User: One glutamate lies at the heart of the surface I want to understand, on a helix of a bacterial P-II family nitrogen regulator. A nanobody is modelled against it. Here are the sequences, each numbered sequentially along its own chain.
Target: MSKLKLVVIILNKEEFLDELLEGFLELDVRGATVIDSVGMGQLIANVPIFGGLRSLMSGARPYNKTILTVVDEEKIKPIIDVFEQICGCLDDPGSGLVFVLPVDYARGLQDKALS
Starting nanobody: QVQLVESGGGLVRPGGSLRLSCAASGSSVSSYSMGWYRQAPGKQRELVARILRKGITLYADSVKGRFTISRDNAKNAVYLQMNSLKPEDTAVYYCNALDVGGGRVDYWGQGTQVTVSS

Backbone model:
């Protein structure tokens, strides 16, 4: 009996999104949903500019991505390993956040999505 | 589709080494996420090592530092170098190719027996 878990990944460096998702496919991760998101630090971030208060115009994206995927618990460690090899150690500042929740019940998982 | 044939298994004493080979035919190993799994009697099949198409390698905690997965595209083969073998490593070892394209289909070899015993 497999135990299902929801893996939540807060990805601060969106440039790694495509490579990360490709790696997850190679772990046989059945699917993932990507949500545009904003962290509290990003909402309150402020760059003082002489003469007024306004947002930084650097072209850098101020938001992050939240990735949601439901997997068998055996895939959690591989997912974290892939994340860290691509995006950097999670203990380092700015790498992102990964956390895992139990899933009591799920339907619609992608075992037959391609048939 | 790809056909996989494992070889290199056998009987070895604790502390010894073996090198498993997985020969592929019908398709290139470079097109797949390649893995080694093992199954001891009465236990579930478990992932031992996996090499992704871009070369990222993953290992079970029980084998990290002792086992090394590698791929040779020219020989169309995947290898598992197994060092410092322990009795707990005794199992049938299977080569796996995961096609992440169209059908998301696993291909499996027939397995090779590894026995670590004094």
């Amino acid at each position: 009996m497999s135990k299902l878990k929801l893996v939540v990944i807060i990805l601060n460096k969106e440039e790694f999104l495509d490579e990360l998702l490709e790696g997850f496919l190679e772990l046989d991760v059945r699917g993932a949903t990507v949500i545009d998101s904003v962290g509290m630090g990003q909402l309150i971030a402020n760059v003082p500019i002489f003469g007024g208060l306004r947002s930084l115009m650097s072209g850098a994206r101020p938001y992050n991505k939240t990735i949601l995927t439901v997997v068998d618990e055996e895939k959690i460690k591989p997912i974290i390993d892939v994340f860290e090899q691509i995006c950097g150690c999670l203990d380092d500042p700015g790498s992102g956040l990964v956390f895992v929740l139990p899933v009591d019940y799920a339907r619609g998982l992608q075992d037959k999505a391609l048939s | 589709q790809v056909q996989l044939v494992e070889s290199g298994g056998g009987l070895v004493r604790p502390g010894g080494s073996l090198r498993l080979s997985c020969a592929a035919s019908g398709s290139s190993v470079s097109s797949y996420s390649m893995g080694w799994y093992r199954q001891a009697p009465g236990k579930q099949r478990e992932l031992v090592a996996r090499i992704l198409r871009k070369g990222i390698t993953l290992y079970a905690d029980s084998v990290k530092g002792r086992f090394t997965i590698s791929r040779d595209n020219a020989k169309n083969a995947v290898y598992l170098q197994m060092n410092s073998l322990k009795p707990e490593d005794t199992a049938v070892y299977y080569c796996n190719a995961l096609d992440v394209g169209g059908g998301r289909v696993d291909y499996w070899g027939q397995g090779t027996q590894v026995t670590v015993s004094s």
What does the nanobody do around that glutamate, Glu26?

Expert: Everything here is a prediction model's reading of the interface; nothing was measured at the bench. In the starting model, the nanobody's Ser33 (CDR1) hydrogen-bonds to the backbone of the target's Glu26, while Leu52 and Arg53 (CDR2) and Leu98 and Val100 (CDR3) pack on it. To one side, binder Leu58 meets the target's Leu27, Asp81 and Val82. To the other, binder Arg104 reaches target Val29 and Arg30.

User: The first step makes two mutations: leucine 58 to phenylalanine in CDR2, and glycine 102 to serine in CDR3. Leu58 packs on the target's Leu27, Asp81 and Val82; Gly102 has no steady contact. Is the variant a tighter or a looser binder than the parent?

Expert: Looser, by prediction, so the parent stays. Phe58 now packs on the target's Lys77, Pro78 and Asp81, and Ser102 still touches nothing steadily. Perhaps a nonpolar ring gains little beside charged Lys77 and Asp81, where it has no hydrogen bond to offer.

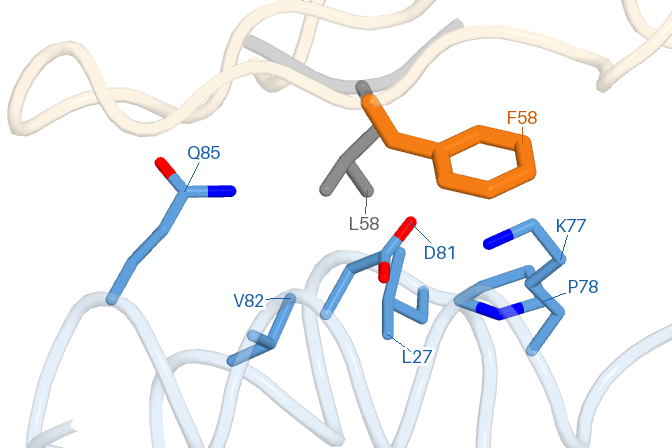
Leucine 58 to phenylalanine, with the old side chain in gray, the new one in orange and target residues including Lys77, Pro78 and Asp81 in blue. In every panel, a dashed line is a polar contact in that particular model; only those that persist from model to model count as bonds in the text.

User: Next, leucine 98 to tyrosine and aspartate 106 to alanine, both in CDR3. Leu98 packs on the target's Glu26 and Asp28, and Asp106 sits near Asp28, like charge beside like. True or false: this variant would outperform the parent?

Expert: True, it is predicted to outperform it, and both mutations carry forward. Tyr98 keeps its old contacts, adds the target's Ala113 and Leu114, and hydrogen-bonds to Asp28. Ala106 packs on Ala113. Removing a negative charge near Asp28 probably helps, though the pair can't be split into separate credits.

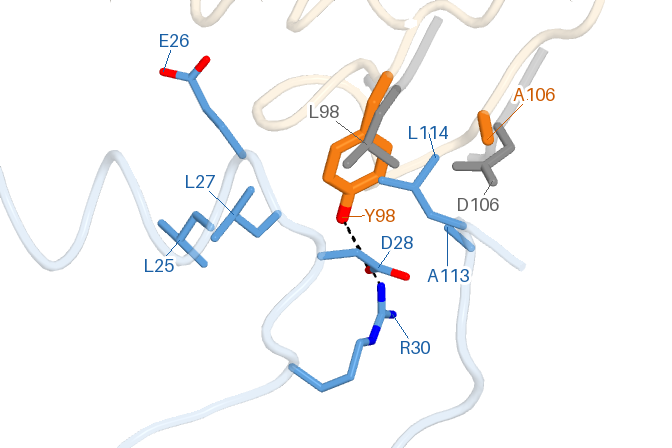
Leucine 98 to tyrosine and aspartate 106 to alanine, near the target's Glu26, Asp28, Ala113 and Leu114.

User: From that new parent, serine 33 becomes threonine in CDR1 and leucine 52 becomes valine in CDR2. Ser33 hydrogen-bonds to the backbone of target Glu26 and packs on it; Leu52 packs there too. Enhancing, neutral or detrimental?

Expert: Strongly detrimental, in the model's view, and the parent is kept. The model settles on no reliable arrangement, so there are no new contacts to read. Both swaps are modest in size and chemistry, and nothing here shows which one does the damage.

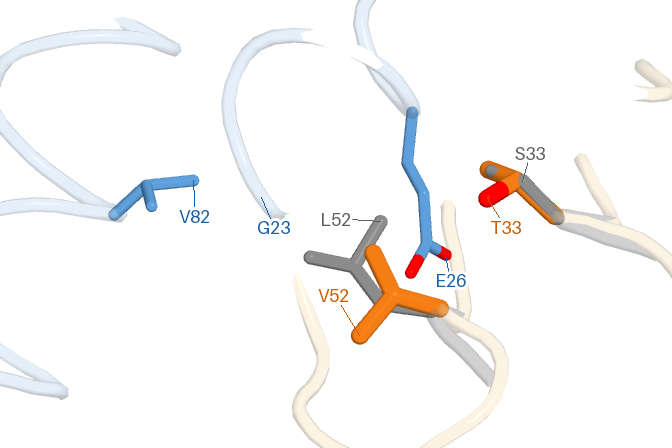
Serine 33 to threonine and leucine 52 to valine, laid onto the earlier design's pose beside the target's Gly23, Glu26 and Val82.

User: Now leucine 58 to phenylalanine returns, paired with tyrosine 98 to asparagine. Leu58 packs on the target's Leu27, Asp81 and Val82. Tyr98 packs on Glu26, Asp28, Ala113 and Leu114 and hydrogen-bonds to Asp28. True or false: the pair would favor binding?

Expert: False; it is expected to disfavor binding by a wide margin, and the parent stands. Again the predicted placement is too uncertain to give contacts. A likely contributor is asparagine, which is small and polar and can't replace the broad packing of tyrosine's ring.

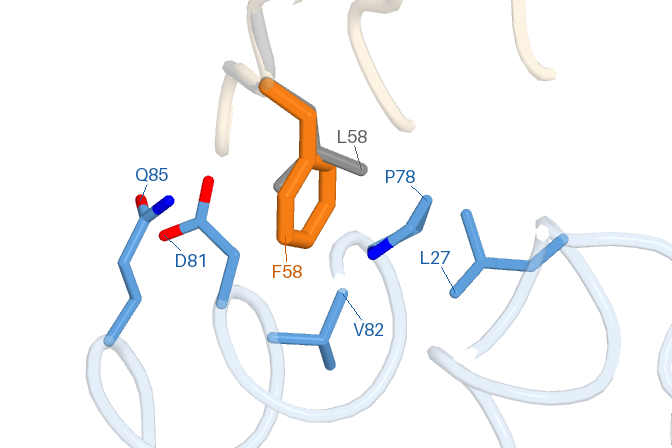
Leucine 58 to phenylalanine, laid onto the earlier design's pose near the target's Leu27, Pro78, Asp81 and Val82.

User: The following step stays in CDR2: arginine 53 to tyrosine and leucine 58 to arginine. In the parent, Arg53 forms salt bridges with the target's Glu22 and Glu26, and its backbone hydrogen-bonds to Glu26. Leu58 has the same contacts as before. Is this an improvement?

Expert: No, a large predicted regression, and neither mutation is kept. The binding pose is no longer trustworthy, so new contacts can't be listed. Tyrosine carries no positive charge to pair with the two glutamates, which may be part of the cost.

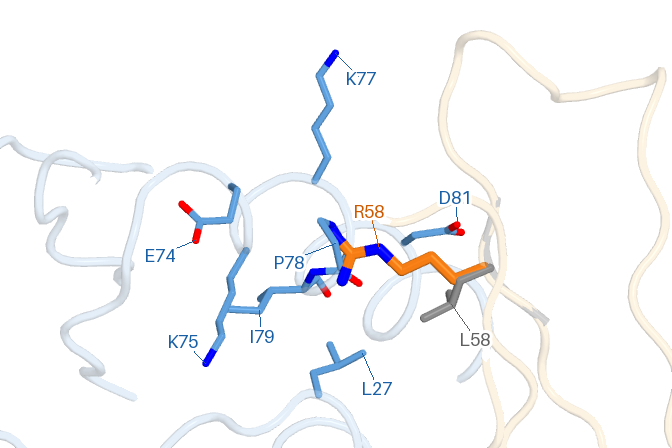
Leucine 58 to arginine, laid onto the earlier design's pose near the target's Lys75, Lys77, Pro78 and Asp81.

User: Then arginine 50 to methionine, in CDR2, and tyrosine 98 to valine. Arg50 only grazes the target's Glu26, Leu27 and Leu114, whereas Tyr98 holds Glu26, Asp28, Ala113 and Leu114. Is it correct to say that this variant outperforms the parent?

Expert: Incorrect; it is predicted to underperform, and the parent remains. The nanobody shifts on the target. Met50 now packs on Glu26 and Leu27, and binder Tyr37 gains hydrogen bonds to Glu26, but Val98 keeps only Glu26 and binder Leu52 loses its packing there. Valine is probably too small to cover what tyrosine did.

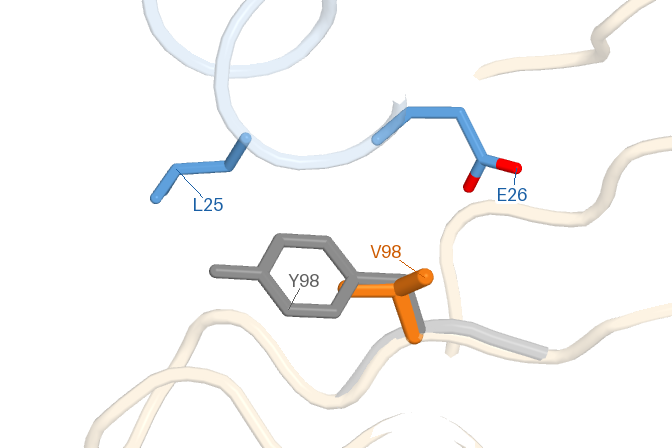
Tyrosine 98 to valine, with the old binder laid onto the new pose, beside the target's Leu25 and Glu26.

User: Next come leucine 52 to glutamine and tyrosine 98 to leucine. Leu52 packs on the target's Glu26, and Tyr98 has the contacts you just described. Tighter or looser than the parent?

Expert: Neither; predicted affinity matches the parent, which is retained. The pose shifts again. Gln52 packs on the target's Glu19 and Glu22, and hydrogen-bonds to the backbone of Glu19 and to Glu26. Leu98 keeps only Glu26. Glutamine's new hydrogen bonds may offset the contacts lost at 98.

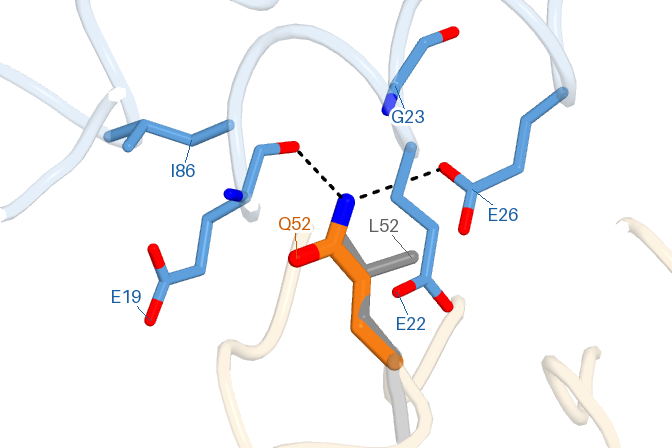
Leucine 52 to glutamine, with the old binder laid onto the new pose, near the target's Glu19, Glu22 and Glu26.

User: What about two CDR3 mutations, arginine 104 to glycine and alanine 106 to arginine? Arg104 hydrogen-bonds to the backbone of the target's Val29 and Arg30 and packs on Arg30, despite the like charge. Ala106 packs on Ala113. True or false: the variant would outperform the parent?

Expert: False, it would underperform according to the model, so the parent holds. Gly104 merely brushes the target's Arg30, and Arg106 has only slight contact with Asp28. Glycine has no side chain with which to make the lost hydrogen bonds, a plausible reason for the drop. Binder Arg53 also loses its salt bridge with target Glu22.

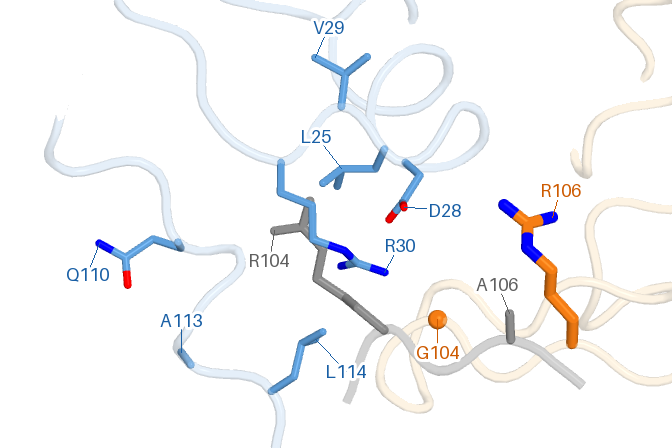
Arginine 104 to glycine and alanine 106 to arginine, near the target's Asp28, Val29, Arg30 and Ala113.

User: Position 104 comes up again, arginine to phenylalanine, along with leucine 52 to isoleucine. Arg104 has the contacts just listed, and Leu52 packs on the target's Glu26. How would you classify the effect?

Expert: Detrimental, by prediction; the parent is unchanged. Ile52 still packs on Glu26. Phe104 packs on the target's Leu25 and Arg30 but makes no hydrogen bond to the backbone there. Greasy contact seems a poor trade for those polar ones, although the isoleucine could share the blame.

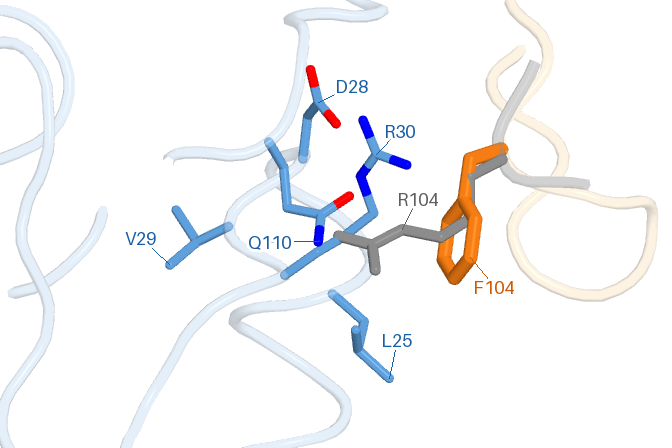
Arginine 104 to phenylalanine, near the target's Leu25, Val29 and Arg30.

User: Now serine 33 to aspartate and arginine 53 to tryptophan. Ser33 hydrogen-bonds to the backbone of target Glu26, and Arg53 pairs with Glu22 and Glu26. True or false: these mutations would favor binding?

Expert: False; they are predicted to disfavor it heavily, and the parent stays. No dependable pose emerges. The charge balance offers a likely reason: aspartate puts a negative charge near Glu26, while tryptophan removes the positive one that faced both glutamates.

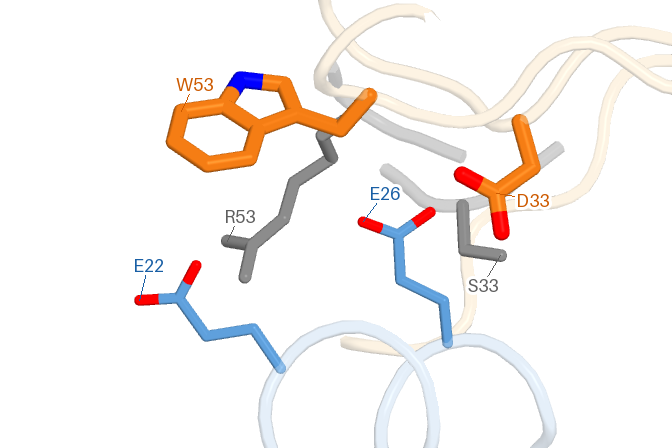
Serine 33 to aspartate and arginine 53 to tryptophan, near the target's Glu22 and Glu26.

User: The next step trades one greasy side chain for another at two CDR2 positions: leucine 52 to methionine and leucine 58 to valine. Leu52 packs on the target's Glu26, and Leu58 on Leu27, Asp81 and Val82. Is it an improvement?

Expert: No; predicted binding is neither better nor worse, and the parent is kept. Met52 spreads over the target's Gly23, Glu26, Leu27 and Val82, while Val58 makes only light contact around Leu27, Asp81 and Val82. Longer methionine may make up for what shorter valine gives away.

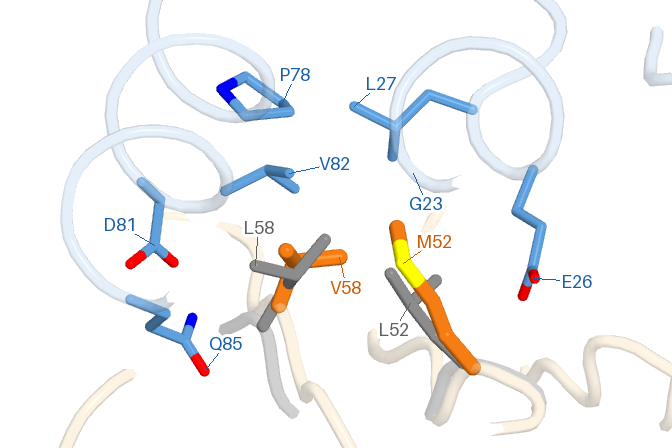
Leucine 52 to methionine and leucine 58 to valine, near the target's Gly23, Glu26, Asp81 and Val82.

User: Here is one that flips a charge: arginine 104 to glutamate, with lysine 54 to threonine in CDR2. Lys54 forms a salt bridge with the target's Glu22, and Arg104 sits by the like-charged Arg30 while bonding to the backbone of Val29 and Arg30. Does this variant outperform the parent?

Expert: That would be incorrect; the model expects it to underperform, so the parent stands. Glu104 does gain a salt bridge with the target's Arg30, but the backbone hydrogen bonds go. Thr54 has no steady contact. The new charge pair apparently doesn't cover the combined losses.

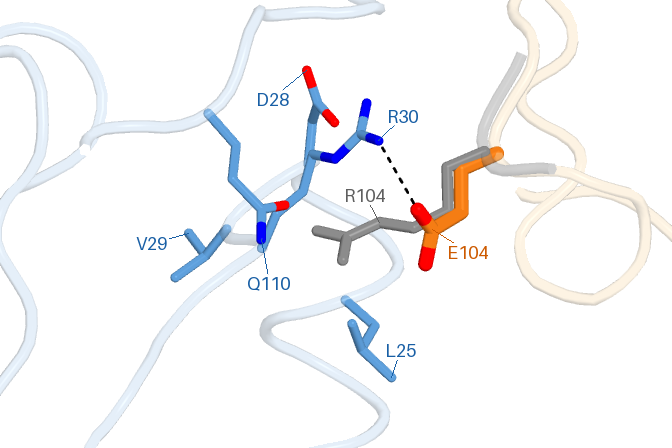
Arginine 104 to glutamate, near the target's Asp28, Val29 and Arg30.

User: Next, serine 33 to tyrosine and arginine 50 to lysine. Ser33 has its usual hold on target Glu26, and Arg50 still just skims Glu26, Leu27 and Leu114. Tighter or looser?

Expert: Much looser, by prediction, and the parent survives. The model can't place the variant with any certainty. Lysine keeps arginine's positive charge, so the more obvious suspect is tyrosine, far bulkier than the serine it replaces.

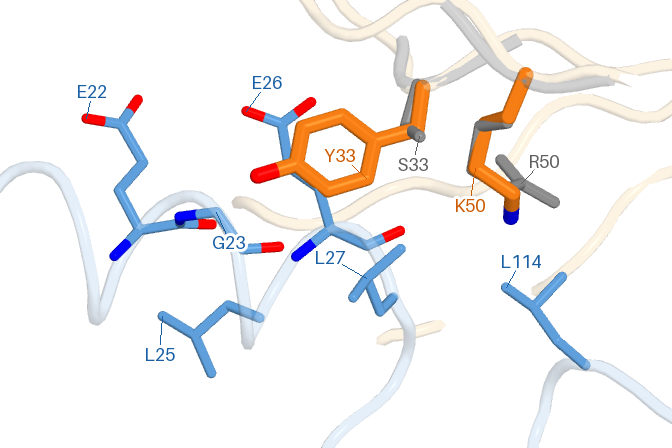
Serine 33 to tyrosine and arginine 50 to lysine, laid onto the earlier design's pose near the target's Glu22, Glu26, Leu27 and Leu114.

User: Then isoleucine 56 to methionine, in CDR2, with tyrosine 98 to leucine. Ile56 packs on the target's Gln85 and Ile86; Tyr98 packs on Glu26, Asp28, Ala113 and Leu114 and hydrogen-bonds to Asp28. True or false: it would outperform the parent?

Expert: True, it is predicted to outperform it, and both mutations carry forward. Met56 keeps Gln85 and Ile86 and adds the target's Val82. Leu98 packs on Glu26, Asp28 and Leu114, without the hydrogen bond. Methionine's longer greasy chain may be what helps, but the two mutations arrive together.

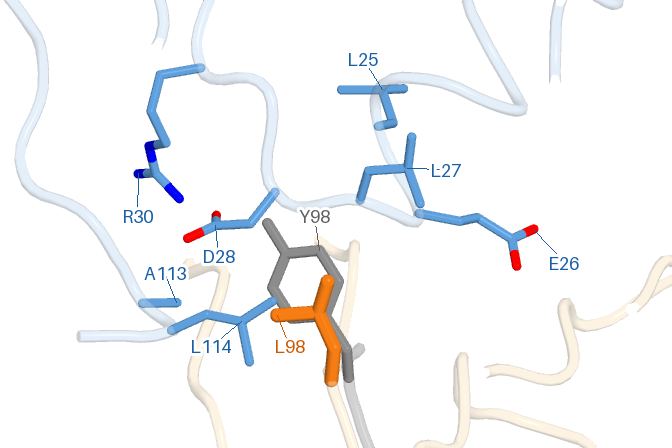
Tyrosine 98 to leucine, near the target's Glu26, Asp28, Ala113 and Leu114.

User: On this newer parent, serine 28 becomes threonine in CDR1 and leucine 58 becomes threonine. Ser28 has no steady contact, and Leu58 now packs on the target's Asp81 and Val82. Enhancing, neutral or detrimental?

Expert: Enhancing, in the model's estimate, so both threonines join the parent. Thr28 still makes no steady contact. Thr58 packs on the target's Pro78 and Asp81 and hydrogen-bonds to Asp81, a polar match that leucine can't offer and a likely source of the gain. Binder Leu52 also picks up Gly23 and Val82, though the salt bridge from Lys54 to Glu22 is lost.

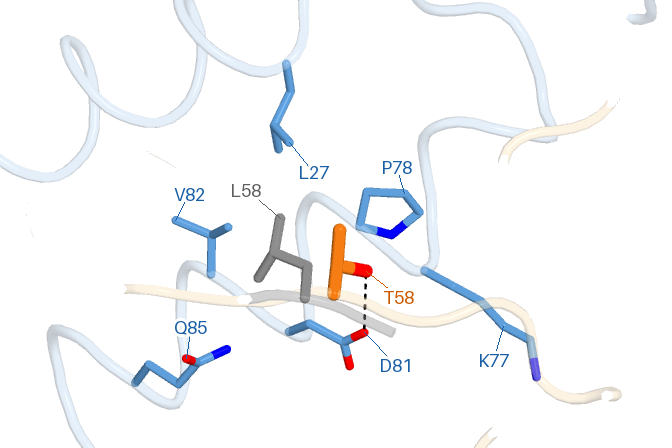
Leucine 58 to threonine, near the target's Lys77, Pro78, Asp81 and Val82.

User: With that parent, serine 33 goes to arginine and leucine 52 to glutamine. Ser33 bonds to the backbone of target Glu26, and Leu52 packs on Gly23, Glu26 and Val82. Would this favor binding?

Expert: False, if put as a claim; the pair is predicted to disfavor binding severely, and the parent stays. No credible pose comes out. Glutamine 52 was tolerated earlier in different company, so suspicion leans toward the large arginine in place of small Ser33.

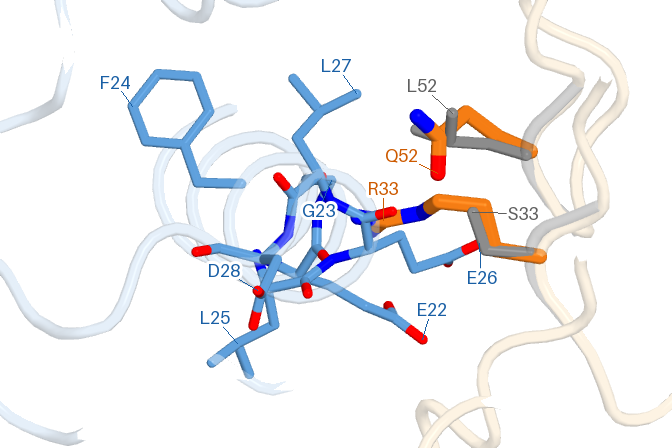
Serine 33 to arginine and leucine 52 to glutamine, laid onto the earlier design's pose near the target's Glu22, Gly23 and Glu26.

User: Next, arginine 50 to phenylalanine and threonine 58 to arginine. Arg50 barely meets the target, while Thr58 packs on Pro78 and Asp81 and hydrogen-bonds to Asp81. Is this an improvement?

Expert: No, a predicted regression, and the parent is kept. Phe50 packs on the target's Glu26, and Arg58 packs on Pro78 and forms a salt bridge with Asp81. Yet the pose shifts, and binder Leu52 leaves Glu26 and Val82 for Glu22. Swapping a greasy neighbour for a charged one may outweigh the new salt bridge.

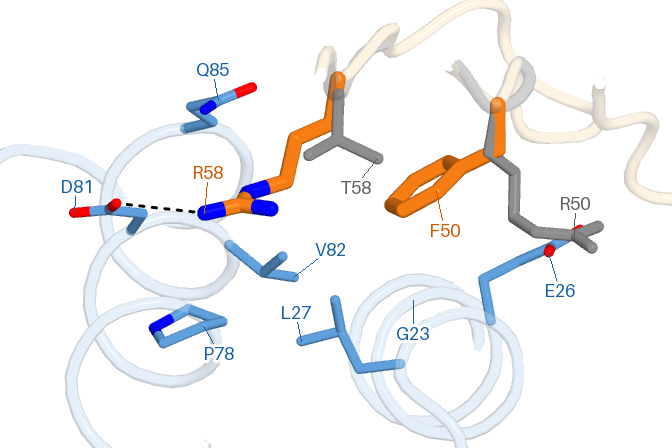
Arginine 50 to phenylalanine and threonine 58 to arginine, with the old binder laid onto the new pose, near the target's Glu26, Pro78 and Asp81.

User: Now leucine 52 to asparagine and threonine 58 to isoleucine. Leu52 packs on the target's Gly23, Glu26 and Val82; Thr58 has its hydrogen bond to Asp81. Is it correct to say this outperforms the parent?

Expert: Incorrect; it is predicted to fall far short, and the parent remains. Asn52 only brushes the target's Glu19 and Glu26. Ile58 packs on Leu27 and Val82 but gives up the bond to Asp81. Binder Arg53 also loses its backbone hydrogen bond to Glu26. Short, polar asparagine is probably a poor stand-in for leucine's greasy packing.

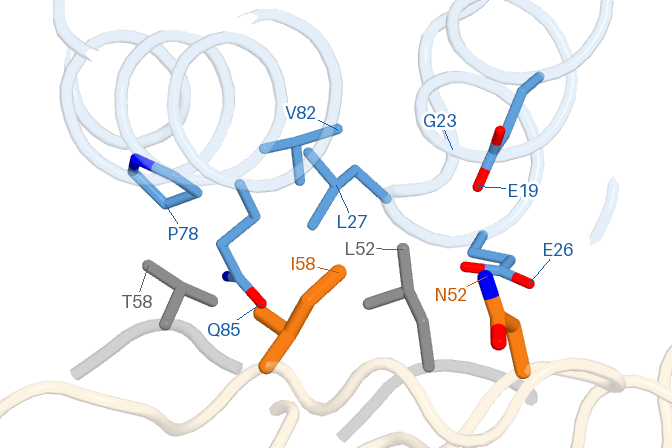
Leucine 52 to asparagine and threonine 58 to isoleucine, near the target's Glu19, Glu26, Leu27 and Val82.

User: And serine 33 to glycine with leucine 52 to histidine? Ser33 and Leu52 have the same contacts as in the previous step. Tighter or looser than the parent?

Expert: Far looser, by prediction, so the parent is unchanged. His52 is well occupied, packing on the target's Gly23, Glu26, Leu27 and Val82 and hydrogen-bonding to Glu26. Gly33 barely reaches Glu26, having no side chain to bond with, which may matter more. Binder Arg53 also loses its salt bridge with Glu26, and Thr58 its bond to Asp81.

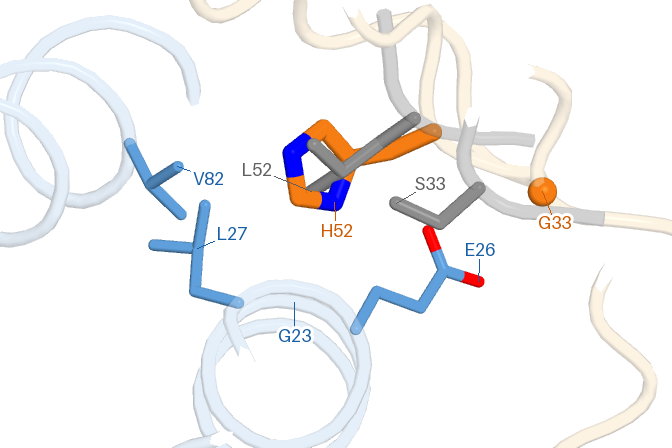
Serine 33 to glycine and leucine 52 to histidine, near the target's Gly23, Glu26, Leu27 and Val82.

User: So which design ends up best, and what does it carry?

Expert: The parent from the serine 28 and leucine 58 to threonine step, predicted to bind far better than the start. It differs by Thr28, Met56, Thr58 and Ala106; position 98 is back to leucine.
Best design: QVQLVESGGGLVRPGGSLRLSCAASGSTVSSYSMGWYRQAPGKQRELVARILRKGMTTYADSVKGRFTISRDNAKNAVYLQMNSLKPEDTAVYYCNALDVGGGRVAYWGQGTQVTVSS

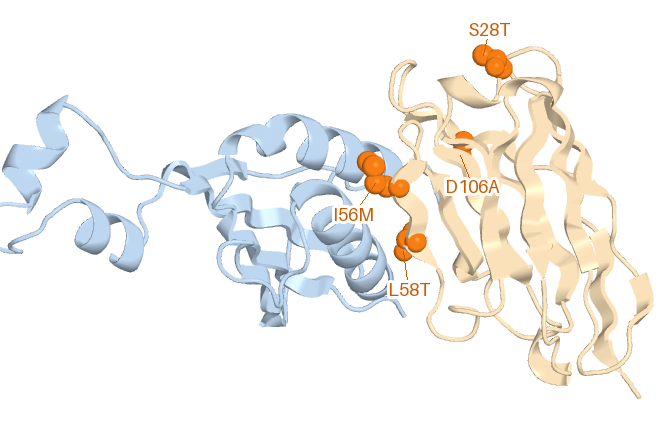
The whole final complex, with the target in pale blue, the binder in pale orange and the side chains that differ from the start as orange spheres.

User: What does this target want from a binder, then?

Expert: The predictions favor a small serine at 33, bonded to the backbone of the target's Glu26. Threonine, aspartate, tyrosine, arginine and glycine there all sit in heavily losing pairs, though never tested alone. Arginine at 53 suits the acidic Glu22 and Glu26; tyrosine and tryptophan both appear in large losses.

At 52, a greasy side chain such as leucine fits beside Gly23, Glu26 and Val82. Methionine holds level in its pair, glutamine gives mixed results, and asparagine is best avoided. At 98, leucine or tyrosine can serve, while valine and asparagine look too small or too polar.

Arginine at 104 seems worth keeping for its hold on the backbone at Val29; glycine, phenylalanine and glutamate all come with losses. At 58, threonine suits Asp81 better than a large greasy ring, and at 56 methionine packs well on Gln85 and Ile86. Near Asp28, a negative charge at 106 is better avoided.

Since the mutations come in pairs, treat each of these as a lead to test singly, not a settled rule.